User: The target is a transposase from Leyella lascolaii: MQDMFHDQYRVSSTRVDWTDYECGIYFITICTAGKEHCFGEVEDDIEPRMVLSELGKHLEECWYDMPLHFTFVEPGPFVVMPNHMHGVVIMNDDNTATHDFTTQQSNVFGPQSRNLASVVRGLKVGVTKYARRHGIPFAWQPRYFEHIVRNQKDLNRITLYIERNVTVWAMKGEEYEESWMENVVLR

The starting nanobody, numbered sequentially, is: QVQLQESGGGLVQPGGSLRLSCAASGRTYIYQTAGWFRQAPGKGREFVASINLFSGRTDYTDSVKGRFTISRDNAKNTMYLQMNNLKPEDTATYYCARSRSVTLSSSEEDYQHWGQGTQVTVSS

A model of the two together, with the target as the first chain:
């Protein structure tokens, strides 16, 4: 497969300065229980597009509202799929959380993993409360996938993966998308 | 909240050029998509171009390919539409729009924030 935008990605997508901030950038995937299509469906009429359900719209709202609840969080690349989401959570150094700054993640993937768990829990709760309030049957899987984004090359690959998620789902289906994710994050 | 403000519209002769700007303010993130749409009198709003603000990947409607170029300057939080070889059929109100998604889209339903529009008139 030829990547017609390969040179653009190498030039235009390298704006994160890894040397200026604590390295706390995480790629996450959170799935619905039983892989139920709670967030909408992919339609492929004129072009592949994700058509969000009301719950999917609320998940998107919760994603971009994260900094209102966690001032040290910046929302990165993000996509809502019918039965899961992918997102990059960027964790900046937050002096107001300094007394918790030394909380150590034992044998976890990064220095901010416990903060990430709190962020993910907040996101999950926000969606669950909305579903309950509106009578929407919904449950999350009990855990989530996380991967430390260690450098700009890794971020660029993950961002492209997120950008193409809807198109690849439409062309090759959900099972291929899962295998593809593993290849992107294992490199 | 995100506010978008277009500028650069005007009257131009056929074959001429204009450059539209869309300045964004408020809580903006580069991991999103932006685009331009246009609406001629008596017609629906149609897609013109989109750009992924992080990667720089672009998409264009067929009628403007080769004549229009969408670009962005993330340091200025501004997106641009360079319009060359303008034709009377390009006459419309041009709207900038911003999507929370990083996925390029030609569907106006995928864009949550919109400017008020700027008029482009191509007439001799």
């Amino acid at each position: 497969m030829q990547d017609m935008f390969h040179d653009q990605y190498r030039v235009s997508s390298t704006r994160v300065d890894w040397t200026d901030y604590e390295c706390g950038i995480y790629f996450i995937t959170i799935c619905t229980a039983g892989k139920e299509h709670c967030f909408g469906e992919v339609e492929d009429d004129i072009e592949p597009r994700m058509v969000l359900s009301e719950l999917g719209k609320h998940l998107e709202e919760c994603w971009y509202d994260m900094p209102l609840h966690f001032t040290f969080v910046e929302p990165g690349p993000f996509v809502v799929m019918p039965n899961h989401m992918h997102g990059v959570v960027i964790m900046n150094d937050d002096n107001t959380a300094t007394h918790d700054f030394t909380t150590q993640q034992s044998n976890v993937f990064g220095p901010q993993s416990r903060n990430l768990a709190s962020v993910v829990r907040g996101l999950k709760v926000g969606v669950t409360k909305y579903a309950r309030r509106h009578g929407i049957p919904f449950a999350w899987q009990p855990r989530y996938f996380e991967h430390i984004v260690r450098n700009q090359k890794d971020l660029n690959r993950i961002t492209l993966y997120i950008e193409r998620n809807v198109t690849v789902w439409a062309m090759k289906g959900e099972e291929y998308e899962e295998s593809w994710m593993e290849n992107v994050v294992l490199r | 909240q995100v506010q978008l403000q277009e500028s650069g519209g005007g009257l131009v002769q056929p074959g001429g050029s204009l450059r539209l700007s869309c300045a964004a303010s408020g809580r903006t993130y580069i991991y999103q998509t932006a685009g331009w749409f246009r609406q001629a009198p008596g017609k629906g709003r149609e897609f013109v171009a989109s750009i992924n603000l992080f990667s720089g990947r672009t998409d264009y409607t067929d009628s403007v390919k080769g004549r229009f170029t969408i670009s962005r300057d993330n340091a200025k939080n501004t997106m641009y539409l360079q319009m060359n070889n303008l034709k009377p059929e390009d006459t419309a109100t041009y709207y900038c729009a911003r999507s929370r998604s990083v996925t390029l889209s030609s569907s106006e339903e995928d864009y949550q924030h919109w400017g008020q529009g700027t008029q482009v008139t191509v007439s001799s």

All structures and binding effects here are computed and would need confirming by experiment.

What do the binder edits R27K and F54I do?

Expert: R27 in CDR1 grazes the target's Y64, P67 and L68, while F54 in CDR2 rests on its helix residues L155 and T159. The pair is predicted to be severely damaging. No reliable pose emerges, so contacts cannot explain the loss or single out either edit.

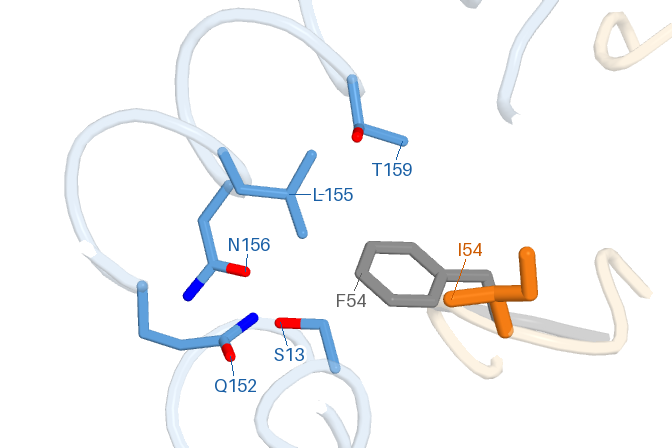
F54I overlaid on the earlier pose near target L155 and T159, with the old side chain gray, the new one orange and target residues blue. Dashes in these pictures mark polar contacts in a single prediction; only those that persist from model to model count as bonds in the text.

User: What about Y31E with F54L?

Expert: Y31 in CDR1 lies against target G76, P77 and I90, and F54 against L155 and T159. Predicted binding is about unchanged, so the start remains the running best. E31 has no steady partner, L54 moves to target P77, and in a shifted pose binder R27 and I30 hydrogen-bond to target Y64, perhaps offsetting the lost packing.

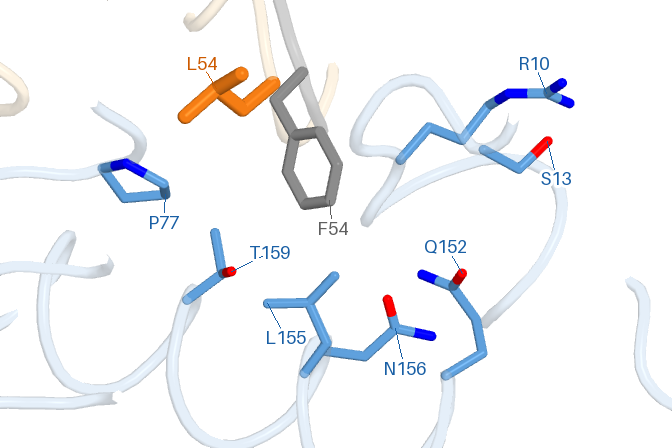
F54L with target P77, L155 and T159.

User: And Y31F with R100I?

Expert: Y31 covers target G76, P77 and I90; R100 in CDR3 leans on target E60 and Y64, with a backbone hydrogen bond to the latter. Predicted binding is much stronger, and this becomes the running best. F31 adds target L155, I100 loses the hydrogen bond but reaches target F78, and binder R27 now hydrogen-bonds to Y64. Nonpolar side chains probably suit these largely hydrophobic patches, though neither edit can be credited alone.

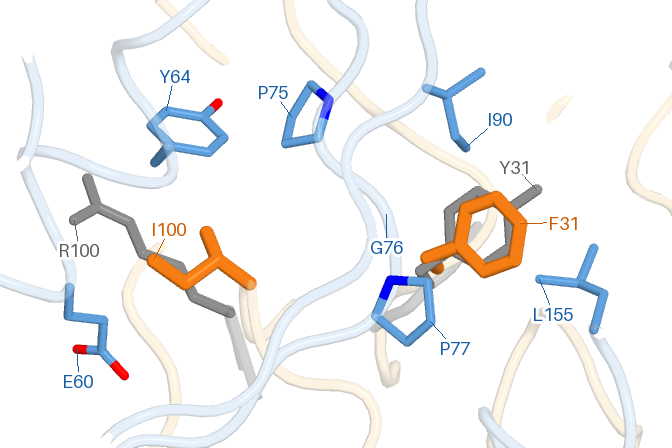
Y31F and R100I with target E60, Y64, P77, I90 and L155.

User: How do R57L and L104F fare?

Expert: R57 in CDR2 forms a salt bridge with target E163, near target R164; L104 in CDR3 only brushes E163. This variant is predicted to be damaging and is dropped. L57 finds no lasting contact and F104 merely skims target E47, so the lost bridge is a plausible cause.

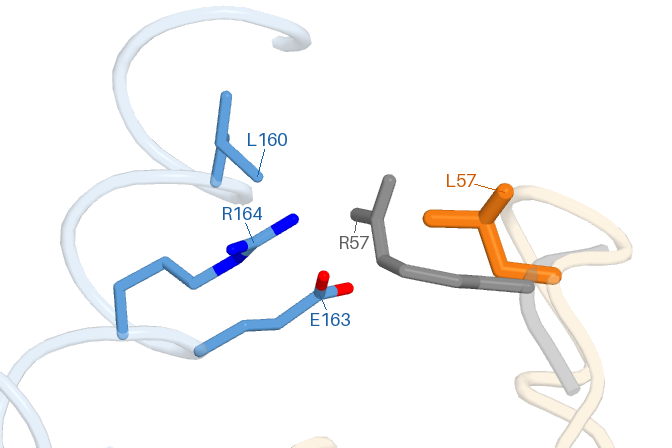
R57L with target L160, E163 and R164.

User: What does S55R do?

Expert: S55 in CDR2 sits lightly beside target V11, S12, S13 and E163. Predicted binding is far weaker, so serine stays. There is no dependable pose to inspect, but arginine may be too bulky here.

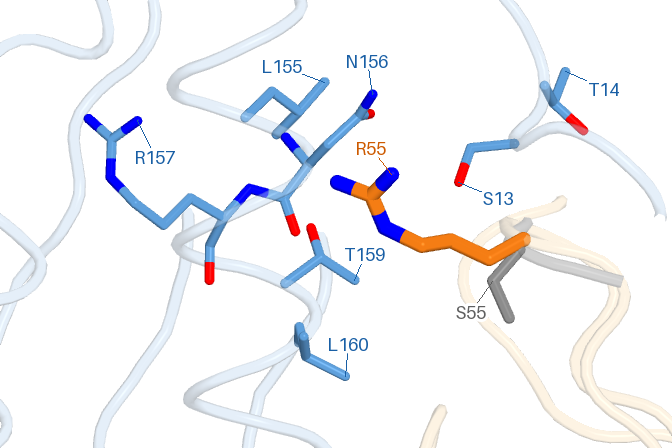
S55R overlaid on the earlier pose near target S13, N156 and T159.

User: And R27L with S55D?

Expert: R27 hydrogen-bonds to target Y64, lies along Y64 and L68, and pairs with D65; S55 has only its light contacts. The edits are predicted to be highly damaging and are discarded. No convincing pose results. Losing R27's polar bonds or placing an acid near target E163 could each contribute.

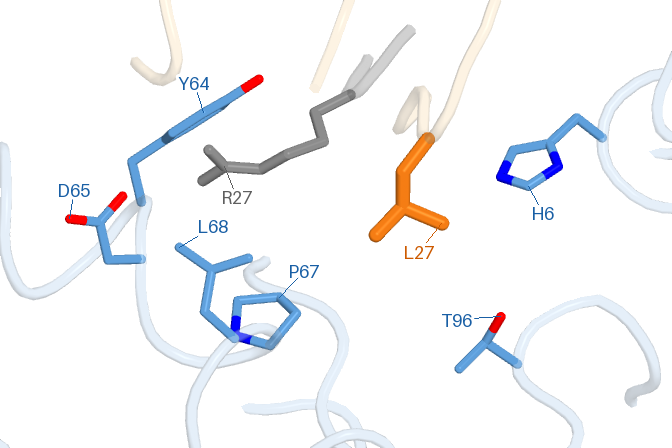
R27L with target Y64, D65 and L68.

User: What happens with V102I?

Expert: V102 in CDR3 nestles against target P77 and E163. The edit is predicted to be advantageous and joins the running best. I102 keeps the same partners, so its extra carbon probably fills the space more snugly.

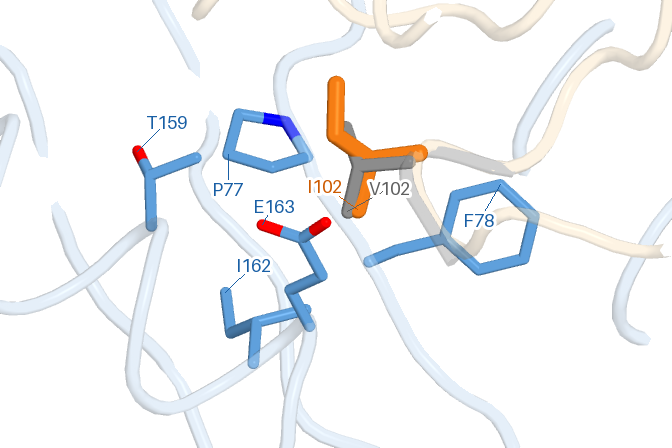
V102I with target P77, F78 and E163.

User: How about S107R with D110R?

Expert: Both CDR3 residues engage target R49, S107 by a hydrogen bond and D110 by a salt bridge. Predicted binding is stronger, and both edits carry forward. R107 rests against R49 despite their like charges, R110 bridges to target E60, and binder E109 loses its bridge to R49. The E60 pairing may outweigh those costs, but neither edit is tested alone.

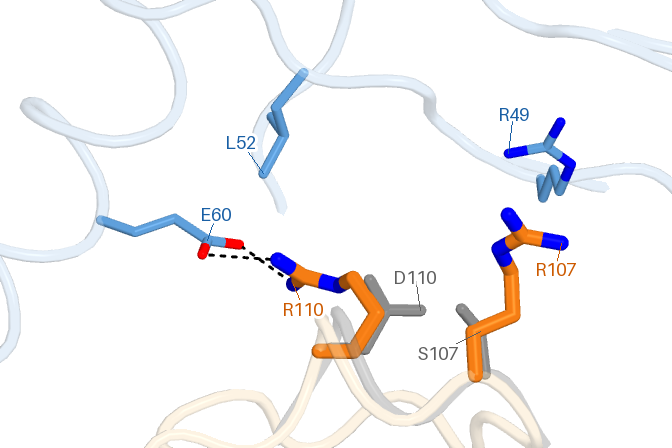
S107R and D110R with target R49, L52 and E60.

User: What do R57K and I102T do?

Expert: R57 touches target Q8 and pairs with E163, while I102 meets target P77 and E163. Binding is predicted to be weaker, leaving the running best as it is. K57 holds no stable contact; T102 keeps P77 and hydrogen-bonds to the backbone of target F78, but binder F31, F54 and I100 lose some packing. Charge alone may not replace arginine, and threonine may fill its site less well.

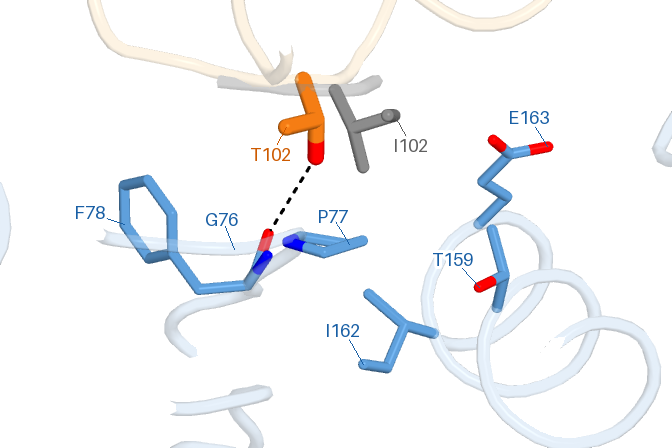
I102T with target P77, F78 and E163.

User: And Y29F with F31W?

Expert: In CDR1, Y29 lies on target Y64, E74 and P75, and F31 on G76, P77, I90 and L155. The pair is predicted to be tolerated, without gain, and is not kept. F29 retains the same partners, suggesting the hydroxyl is dispensable. W31 adds target V16 and a hydrogen bond to E74; why these bring no benefit is unclear.

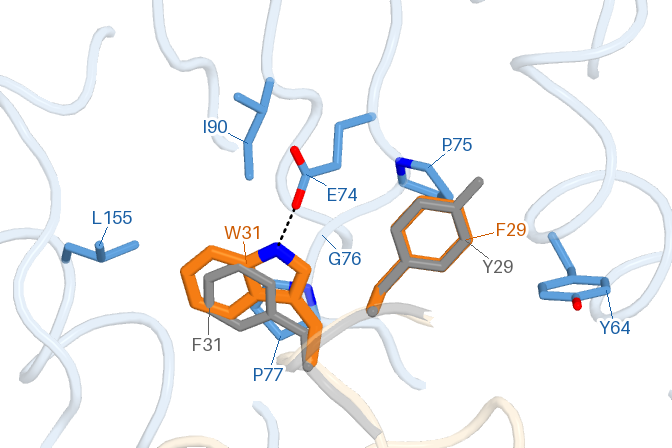
Y29F and F31W with target Y64, E74, P77 and I90.

User: What about F54Y?

Expert: F54 presses on target L155, N156 and T159. Predicted binding stays about level, so phenylalanine remains. Y54 hydrogen-bonds to target Q152 and N156 but leaves L155, apparently an even trade.

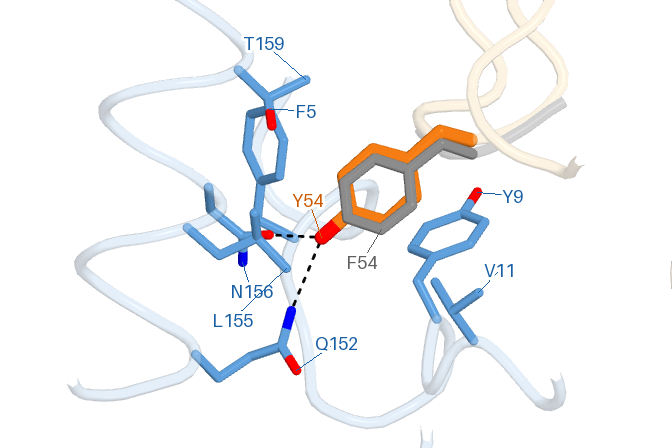
F54Y with target Q152, L155, N156 and T159.

User: How does N52D fare?

Expert: N52 in CDR2 hydrogen-bonds to target E163. This edit is predicted to be severely damaging and is rejected. D52 puts a negative charge beside E163, and binder F54 loses target N156. Since the size hardly changes, swapping a hydrogen-bond donor for a repelling acid is the likely cause.

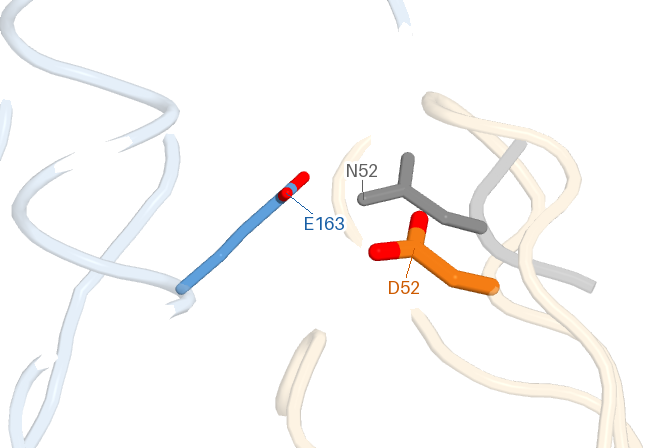
N52D with target E163.

User: And S55N with S106N?

Expert: S55 grazes target V11 and E163, and S106 in CDR3 grazes target E47. Together the edits are predicted to be tolerated, with no change to the running best. N55 touches target S13 and hydrogen-bonds to E163, while N106 bonds to E47. These bonds may simply replace ones made with water.

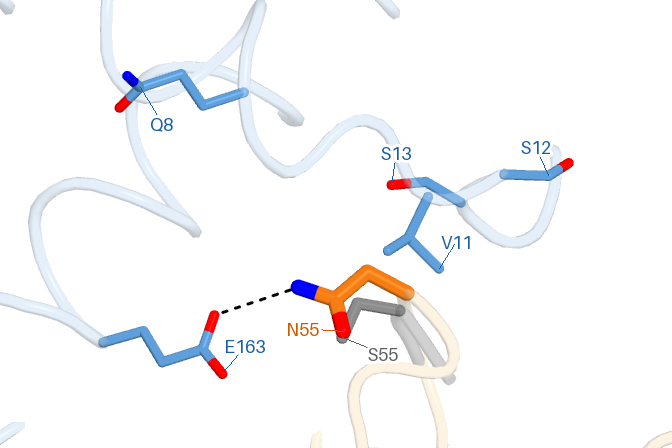
S55N with target V11, S13 and E163.

User: What happens with Y29R and I30Y?

Expert: Y29 covers target Y64, E74 and P75, and its CDR1 neighbor I30 touches target T14. Predicted binding is weaker, so neither edit stays. The pose shifts: R29 keeps only P75, and Y30 moves onto Y64. Binder Q32 gains hydrogen bonds to target Y64 and F78, but binder R27 loses its hold on Y64, which may cost more than the rearrangement returns.

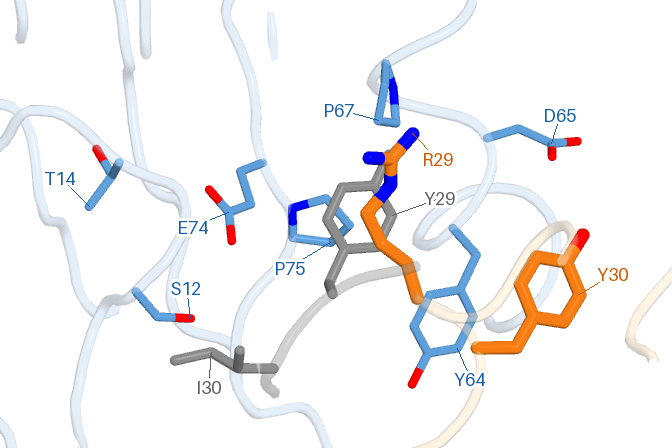
Y29R and I30Y with target T14, Y64, E74 and P75.

User: What about N52R with R57E?

Expert: N52 hydrogen-bonds to target E163, and R57 bridges to it while touching target Q8. Predicted binding is far weaker, and the variant is set aside. No trustworthy pose is found. Crowding at binder position 52 and repulsion between E57 and the target's E163 are both possible reasons.

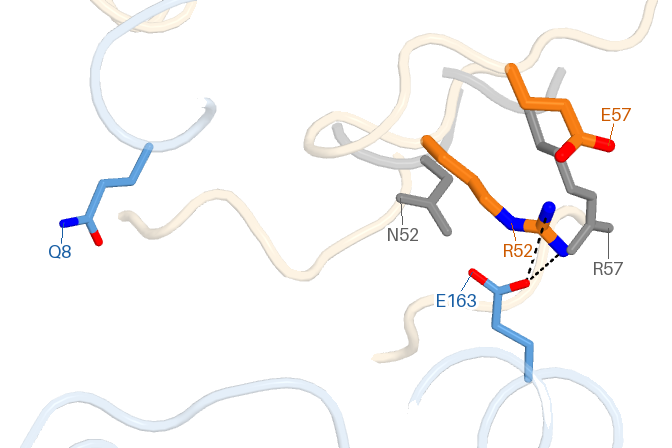
N52R and R57E with target Q8 and E163.

User: Which design is best overall?

Expert: The one carrying Y31F, R100I, V102I, S107R and D110R has a confidently modelled interface and much stronger predicted binding than the start: QVQLQESGGGLVQPGGSLRLSCAASGRTYIFQTAGWFRQAPGKGREFVASINLFSGRTDYTDSVKGRFTISRDNAKNTMYLQMNNLKPEDTATYYCARSISITLSSREERYQHWGQGTQVTVSS

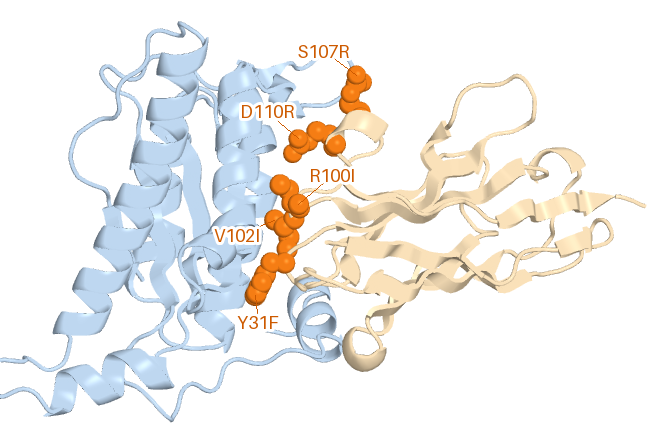
The whole final complex, with the target pale blue, the binder pale orange and side chains that differ from the start as orange spheres.

User: What does this target want from a binder?

Expert: The predictions favor a nonpolar center: binder F31 on target G76, P77, I90 and L155, I100 on Y64 and F78, and I102 on P77. Aromatic rings at binder positions 29 and 54 flank it, against target P75 and the helix bearing T159 respectively. Around these, the favored polar pairings are binder R27 with target Y64 and D65, N52 and R57 with target E163, and R110, introduced alongside R107, with target E60.

Extra hydrogen bonds from binder positions 31, 54, 55 and 106 bring no predicted gain. The clearest things to avoid are an acid at 52 and arginine at 55. Paired edits also argue, less directly, against replacing R27 or R57, making 102 polar, or giving up the ring at 29.